Designing a minibinder against an Aerococcus YARHG domain-containing protein

This site poses a problem of mixed chemistry. Aromatic rings, which need shelter from water, lie beside arginines, which need polar partners. Our target, a YARHG domain-containing protein from Aerococcus, presents both to an 85-residue helical binder.

The target sequence: MPLAEAIALSDWERFWLKAAFERKAKQFQEEGYPEIRSQDIEAYFTTYAWKKEKPKRIRQKRQAVNALTANDYFDYAYLEASTLSVPKLDDMDISNLL

The starting binder: SLEAFIEEDLDDLEEFVELLVEYLDEAVAEASSSEKEELKKKVKKKKKALEKMKHYYRRRIRQAKSEEEADEILETAYEKLIKQV

Modelled complex:
Amino acid sequence: MPLAEAIALSDWERFWLKAAFERKAKQFQEEGYPEIRSQDIEAYFTTYAWKKEKPKRIRQKRQAVNALTANDYFDYAYLEASTLSVPKLDDMDISNLL
Amino acid sequence: SLEAFIEEDLDDLEEFVELLVEYLDEAVAEASSSEKEELKKKVKKKKKALEKMKHYYRRRIRQAKSEEEADEILETAYEKLIKQV
């Protein structure tokens, strides 16, 4: 069975949102999560948050990226690991779960 | 209102072009010293093209008769502008 598919972002959407994804990743890194990269932020939106409904305007998309919290991100990441049962190096680091 | 929506779209277009210019300037800054002068000339031409396209799409967005039309024009502008870089 194929796993959940990510929605596509056009070239201009990715370009428009690149800075927002990078800023959010840097914010999470400064909050103590140095392994989170901009592509991880993008994947959160393309595989999960925007799967059912993507905002129409780019300013709304940017606002959603800016509003993402580490709690929201890790609630998703924890759920994903629990439902997919995929072994990861991070599964051995329980500091993020405590 | 439609007028406020259009102003927001015009602001977004302006910001997108600024992001493209920043991208082009970063490419020059990262180029090797042997490549910089030729790349600067290419970037100057691209910036002129971006500016002309920006003014064209601003005019079209200002004439939009609905929010949907303004957004459609703006998305077309994004598609065409990204291809310039």

The target's Trp12, Phe15, Trp16, Ile58, Arg59 and Arg62 sit in helices, and Arg57 in a loop. Every structure here is computed, and every gain, loss or tie is an estimate rather than a measurement.

We compare each mutant with the parent, the best design so far, which stays in place unless I say otherwise. Edited residues belong to the binder, and the partners they touch belong to the target. Binder positions 5 to 26 lie in helix 1, 49 to 60 in helix 2, and 68 to 82 in helix 3.

1. We begin with p.Phe5Val, p.Tyr23Val and p.Glu79His. Phe5 rests on Arg57, Tyr23 on Phe15, and Glu79 grazes Trp12. Put simply, this mutant is predicted to stick far less tightly. Val23 still meets Phe15 and His79 grazes Trp12, but Val5 hardly reaches Arg57. The small valines probably cover less surface than the rings did.

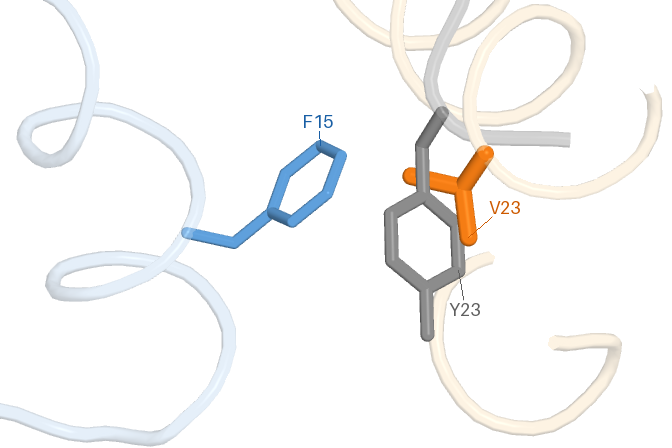
Here is p.Tyr23Val beside target Phe15, with old side chains gray, new ones orange and target residues blue. The close-ups each come from a single predicted structure, whose polar contacts are dashed; the discussion ignores those that don't recur across predictions.

2. Next come p.Glu15Leu, p.Leu20Met and p.Glu75Phe. Glu15 lies against Trp16 and salt-bridges Arg62, Leu20 touches Phe15, and Glu75 touches Trp12. If these edits are made, the binder is expected to bind much worse. The aromatic contacts survive, but the Arg62 bridge goes, and binder Glu8 loses its backbone hydrogen bond to Arg59. Hydrophobic groups seem poor substitutes for these acids.

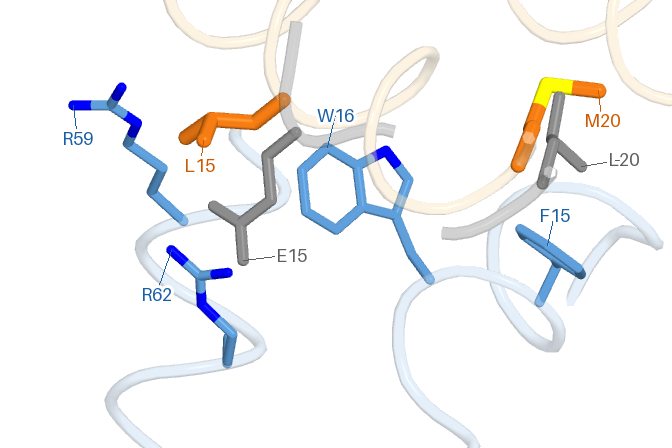
We see p.Glu15Leu and p.Leu20Met with target Phe15, Trp16, Arg59 and Arg62.

3. Consider p.Glu8Gly, p.Tyr78Met and p.Glu79Lys. Glu8 bridges Arg57 and hydrogen-bonds to Arg59 through the backbone. Tyr78 packs against Trp12 and Trp16, hydrogen-bonding to the latter, while Glu79 skims Trp12. With these edits, predicted affinity decreases. Met78 additionally reaches Ile58 and Lys79 leans on Trp12, but Gly8 forfeits the bridge and may loosen the helix.

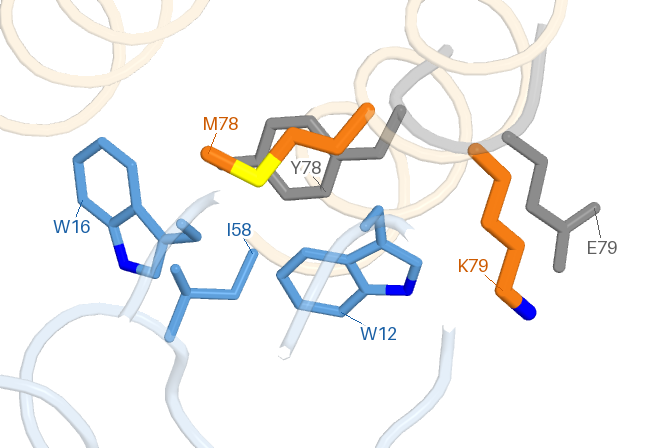
Target Trp12, Trp16 and Ile58 accompany p.Tyr78Met and p.Glu79Lys.

4. Now take p.Glu8Trp, p.Asp9Gln and p.Phe16Tyr. Both acids pair with Arg57, and Phe16 nestles against Phe15 and Trp16. Here's what the edits do: they sharply lower computed affinity. The mutant cannot be placed reliably, so its contacts are unknown; losing charge opposite Arg57 is one plausible cause.

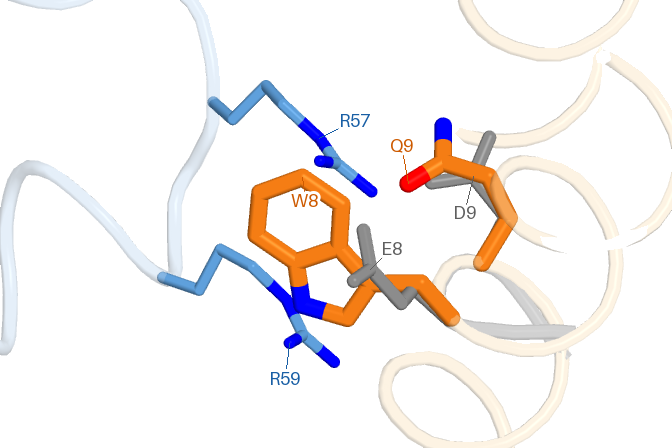
Overlaid on the parent's pose, p.Glu8Trp and p.Asp9Gln appear with target Arg57 and Arg59.

5. This mutant combines p.Glu26Arg, p.His55Lys and p.Tyr78Met. Only Tyr78 has steady partners, Trp12 and Trp16. Predicted binding improves, and this becomes the parent. Met78 gives up the hydrogen bond but adds Ile58, which binder Leu74 now touches too. Flexible methionine may fit this hydrophobic patch better, although Arg26 and Lys55, still out of contact, could contribute indirectly.

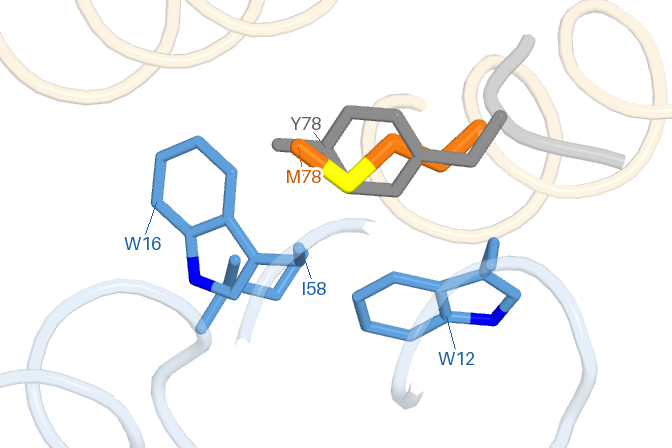
This is p.Tyr78Met among target Trp12, Trp16 and Ile58.

6. We turn to p.Met78Phe, p.Glu79Lys and p.Ile82Phe. Met78 spans Trp12, Trp16 and Ile58, Glu79 meets Trp12, and Ile82 touches Asp11, Trp12 and Phe15. With these on the binder, modelled binding is about flat against the parent. Phe78 loses Ile58, while Lys79 and Phe82 keep the old partners. Helix 1 trades Arg57 contacts for new ones with Arg59 and Arg62, perhaps evening things out.

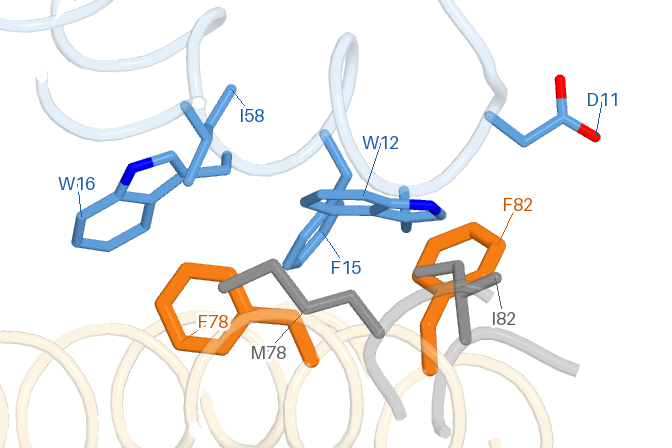
Around p.Ile82Phe and p.Met78Phe are target Asp11, Trp12, Phe15, Trp16 and Ile58.

7. Next are p.Phe5Trp, p.Asp11Asn and p.Glu79Arg. Phe5 packs on Arg57 with a backbone hydrogen bond, binder Asp11 brushes Arg59, and Glu79 meets Trp12. Put simply, we predict a looser grip. Trp5 loses the hydrogen bond, Asn11 has no steady partner, and Arg79 stays on Trp12. Binder Leu74 and Met78 leave Ile58, which may explain the cost.

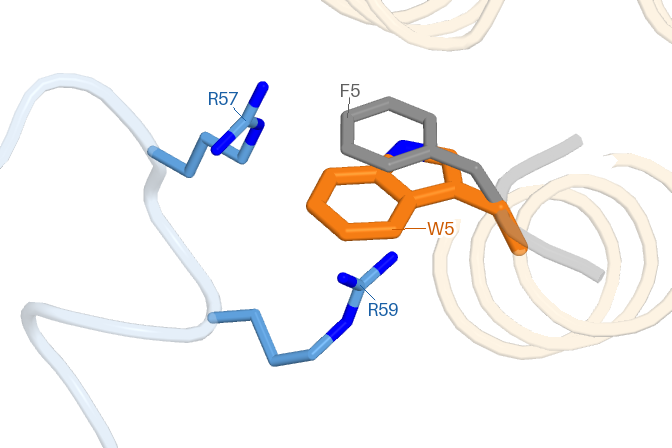
Here p.Phe5Trp appears with target Arg57 and Arg59.

8. Take p.Asp11Glu, p.Leu19Asp and p.Asp71Ala. Binder Asp11 grazes Arg59, Leu19 covers Phe15 and Trp16, and Asp71 bridges Arg57. If we make these edits, the binder is expected to bind worse. Glu11 gains an Arg59 bridge and Asp19 hydrogen-bonds to Trp16, but Asp19 abandons Phe15 and Ala71 loses Arg57. Placing charge against aromatic rings probably costs more than the new bonds repay.

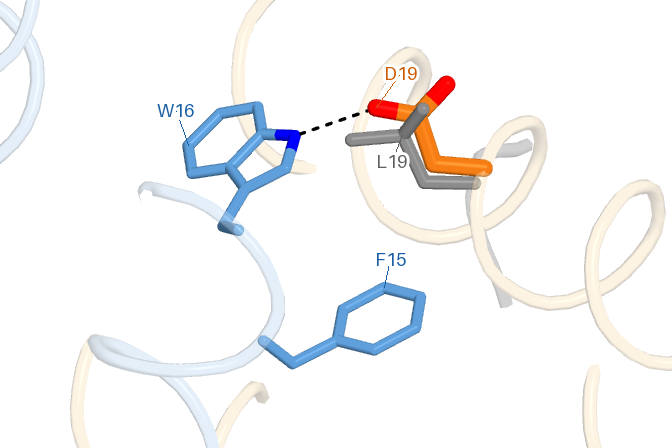
We see p.Leu19Asp with target Phe15 and Trp16.

9. Now come p.Glu15Trp, p.Tyr23Phe and p.Met78Leu. Glu15 contacts Trp16 and Arg62, Tyr23 contacts Phe15, and Met78 contacts Trp12, Trp16 and Ile58. In this event, predicted affinity falls steeply. Phe23 keeps Phe15, but Trp15 can only lean on Arg62, Leu78 misses Trp16, and helix 1 loses its Arg57 bridges. The damage may well be shared.

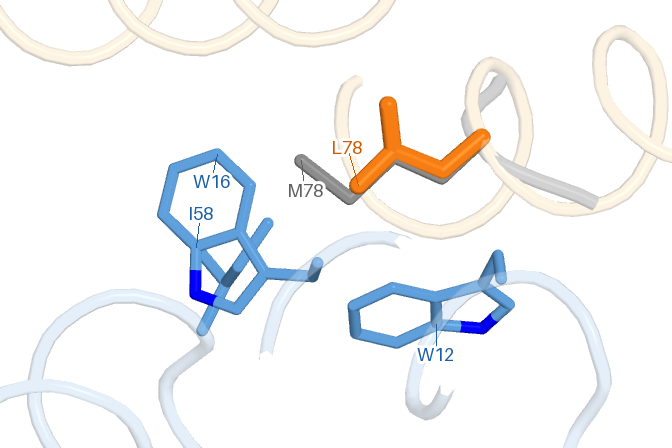
Target Trp12, Trp16 and Ile58 frame p.Met78Leu.

10. This mutant carries p.Asp9Val, p.Glu15Asp and p.Leu19Lys. Asp9 pairs with Arg57, Glu15 with Arg62, and Leu19 lies across Phe15 and Trp16. Here's what they do: they greatly lower modelled affinity. Val9 loses contact, and Asp15 touches only Trp16, though binder Asp12 picks up Arg62. Lys19 keeps both rings but brings charge to a hydrophobic surface, a likely penalty.

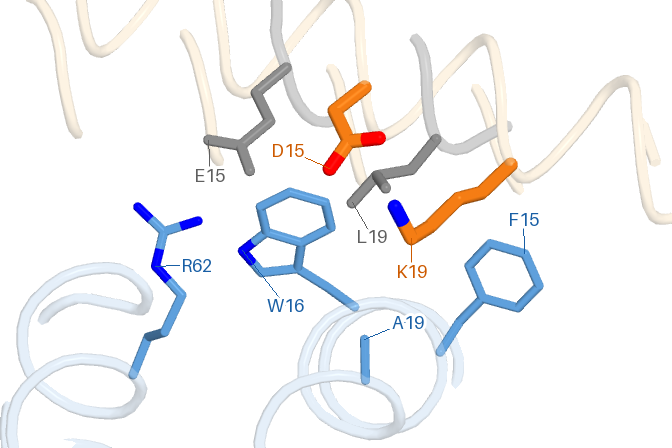
Here are p.Leu19Lys and p.Glu15Asp with target Phe15, Trp16, Ala19 and Arg62.

11. Consider p.Phe5Glu, p.Glu15Tyr and p.Phe16Leu. Phe5 holds Arg57, Glu15 bridges Arg62, and Phe16 contacts Trp12, Phe15 and Trp16. Predicted binding worsens greatly. No dependable pose emerges, so I can only suspect that removing the central ring and its neighbouring acid undermines the fit.

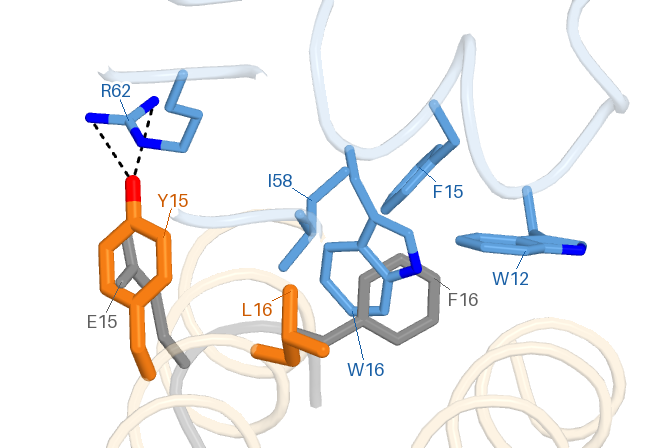
Target Trp12, Phe15, Trp16, Ile58 and Arg62 accompany p.Glu15Tyr and p.Phe16Leu.

12. We move to p.Glu8Met, p.Leu19Arg and p.Glu75Gln. Glu8 bridges Arg57 and Arg59, Leu19 covers Phe15 and Trp16, and Glu75 touches Trp12. With these on the binder, computed binding is down against the parent. Gln75 keeps Trp12, but Met8 cannot form salt bridges. Arg19 hydrogen-bonds to the backbone of Phe15 and Trp16, yet sits near Arg62, which probably repels it.

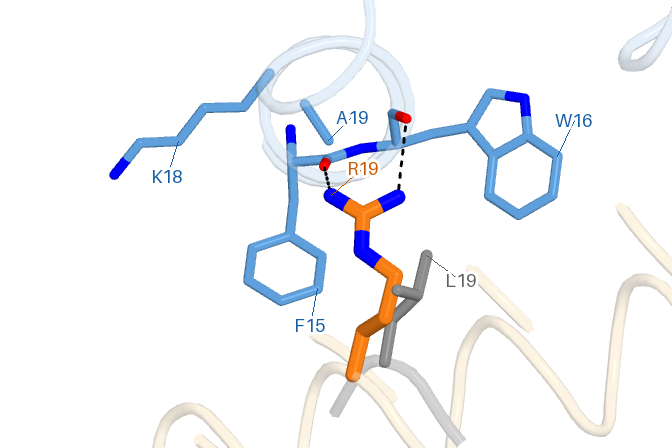
This is p.Leu19Arg with target Phe15, Trp16, Lys18 and Ala19.

13. Next come p.Phe5Tyr, p.Glu8Arg and p.Phe16Leu. Phe5 rests on Arg57, Glu8 pairs with Arg57 and Arg59, and Phe16 meets Trp12, Phe15 and Trp16. Put simply, the mutant is predicted to hold on far more weakly. Tyr5 hydrogen-bonds to Arg57, but Arg8 puts positive charge among arginines and Leu16 retains only Phe15. Both charge and shape seem to suffer.

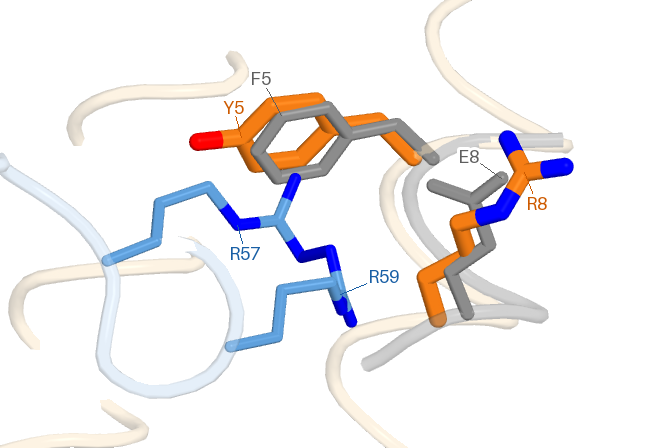
We see p.Glu8Arg and p.Phe5Tyr with target Arg57 and Arg59.

14. Now take p.Phe5Asp, p.Leu20Phe and p.Asp71Trp. Phe5 and Asp71 engage Arg57, and Leu20 touches Phe15. If these are made, we expect much poorer binding. Asp5 has no steady partner, Phe20 keeps Phe15, and Trp71 swaps a bridge for packing on Trp12 and Arg57. Binder Leu19 leaves Phe15 and Met78 leaves Ile58, suggesting that the added bulk disturbs the fit.

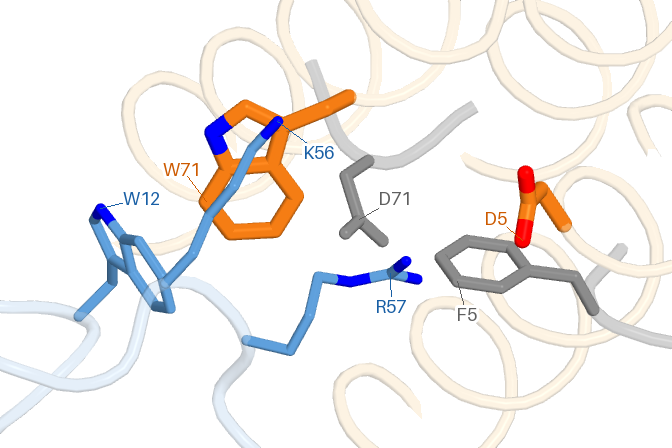
Target Trp12, Lys56 and Arg57 appear with p.Asp71Trp and p.Phe5Asp.

15. Here we have p.Glu68Asp, p.Glu75Asp and p.Ile82Phe. Glu68 has no steady partner, Glu75 touches Trp12, and Ile82 meets Asp11, Trp12 and Phe15. With these edits, predicted affinity increases, giving us a new parent. Asp68 bridges Arg57, while Asp75 adds Arg57 and Ile58, hydrogen-bonding to the latter's backbone. Helix 1 shifts from Arg57 toward Arg59 and Arg62. Phe82 keeps the old partners and also featured in the tie of mutant 6, so the shorter acids are the likelier contributors.

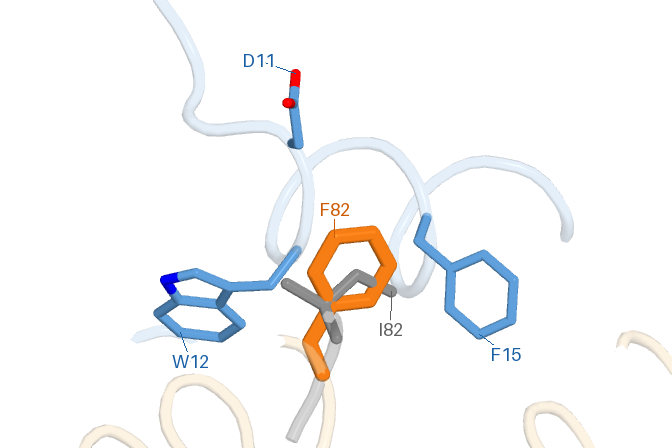
Here p.Ile82Phe sits by target Asp11, Trp12 and Phe15.

16. Consider p.Asp9Ile, p.Ala49Val and p.Arg60Lys. Asp9 now bridges Arg59; the helix 2 residues have no steady target contact. Here's what the edits do: they leave computed affinity about unchanged. Val49 and Lys60 stay clear, and Ile9 packs against Arg59. Binder Asp12 takes over the bridge, which may compensate.

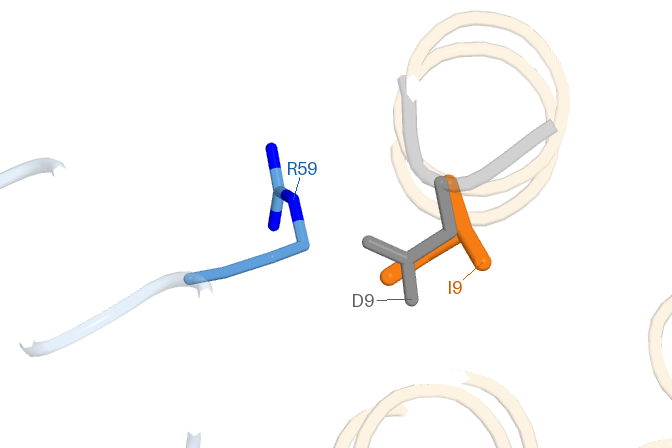
This is p.Asp9Ile beside target Arg59.

17. Next are p.Glu15Gly, p.Asp68Tyr and p.Asp71Glu. Glu15 contacts Trp16 and Arg62, Asp68 bridges Arg57, and Asp71 lies against Arg57 and Arg59. Modelled binding worsens. Gly15 scarcely reaches Trp16 and Tyr68 loses contact. Glu71 and binder Glu8 pair with Arg57, but helix 1's bridges to Arg59 disappear, so the exchange seems unequal.

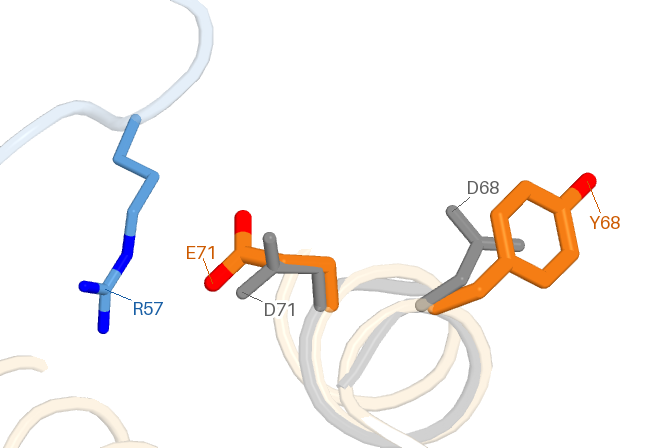
With the parent overlaid on the mutant's pose, p.Asp71Glu and p.Asp68Tyr appear with target Arg57.

18. Take p.Phe5Met, p.Asp9Glu and p.Glu15Asp. Phe5 and Asp9 engage Arg59, while Glu15 touches Trp16 and bridges Arg62. With these on the binder, predicted binding is roughly level with the parent. Met5 and Glu9 preserve the Arg59 contacts. Asp15 keeps Trp16 but loses Arg62, perhaps tolerably because binder Asp12 already pairs with it.

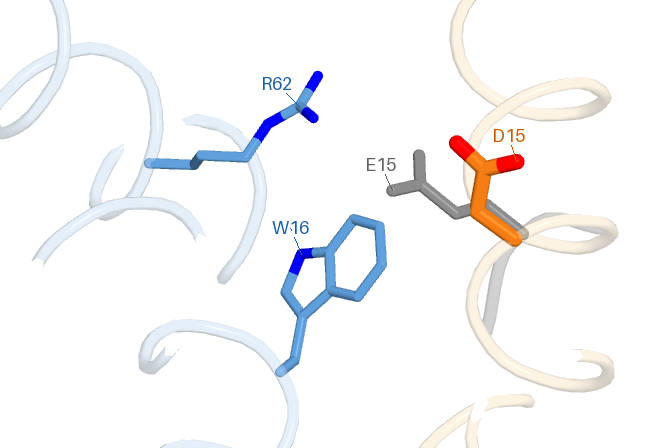
We see p.Glu15Asp with target Trp16 and Arg62.

The best design overall is mutant 15, with a confidently modelled interface and better predicted binding than the start. It carries p.Glu26Arg, p.His55Lys, p.Glu68Asp, p.Glu75Asp, p.Tyr78Met and p.Ile82Phe.

Its sequence: SLEAFIEEDLDDLEEFVELLVEYLDRAVAEASSSEKEELKKKVKKKKKALEKMKKYYRRRIRQAKSEDEADEILDTAMEKLFKQV

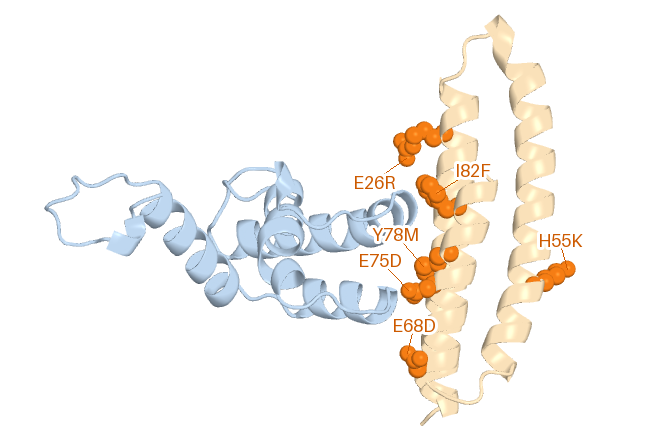
The final complex shows the target in pale blue, the binder in pale orange, and side chains changed from the start as orange spheres.

So what does this target want? Since edits always come in groups, single positions remain inferences. The predictions favor hydrophobic cover for the target's Trp12, Phe15 and Trp16, supplied by binder Phe16, Leu19, Leu20, Tyr23, Met78 and Phe82, with methionine also reaching target Ile58.

Around that patch, they favor binder acids: Glu8 facing target Arg59, Asp12 and Glu15 facing Arg62, and short aspartates at 68, 71 and 75 by Arg57. Position 5 suits phenylalanine or methionine, and position 9 can apparently spare its charge when a neighbour covers Arg59. They disfavor charge at 19, replacing Phe16, removing the acid at 8 or 15, and adding bulk at 20 or 71.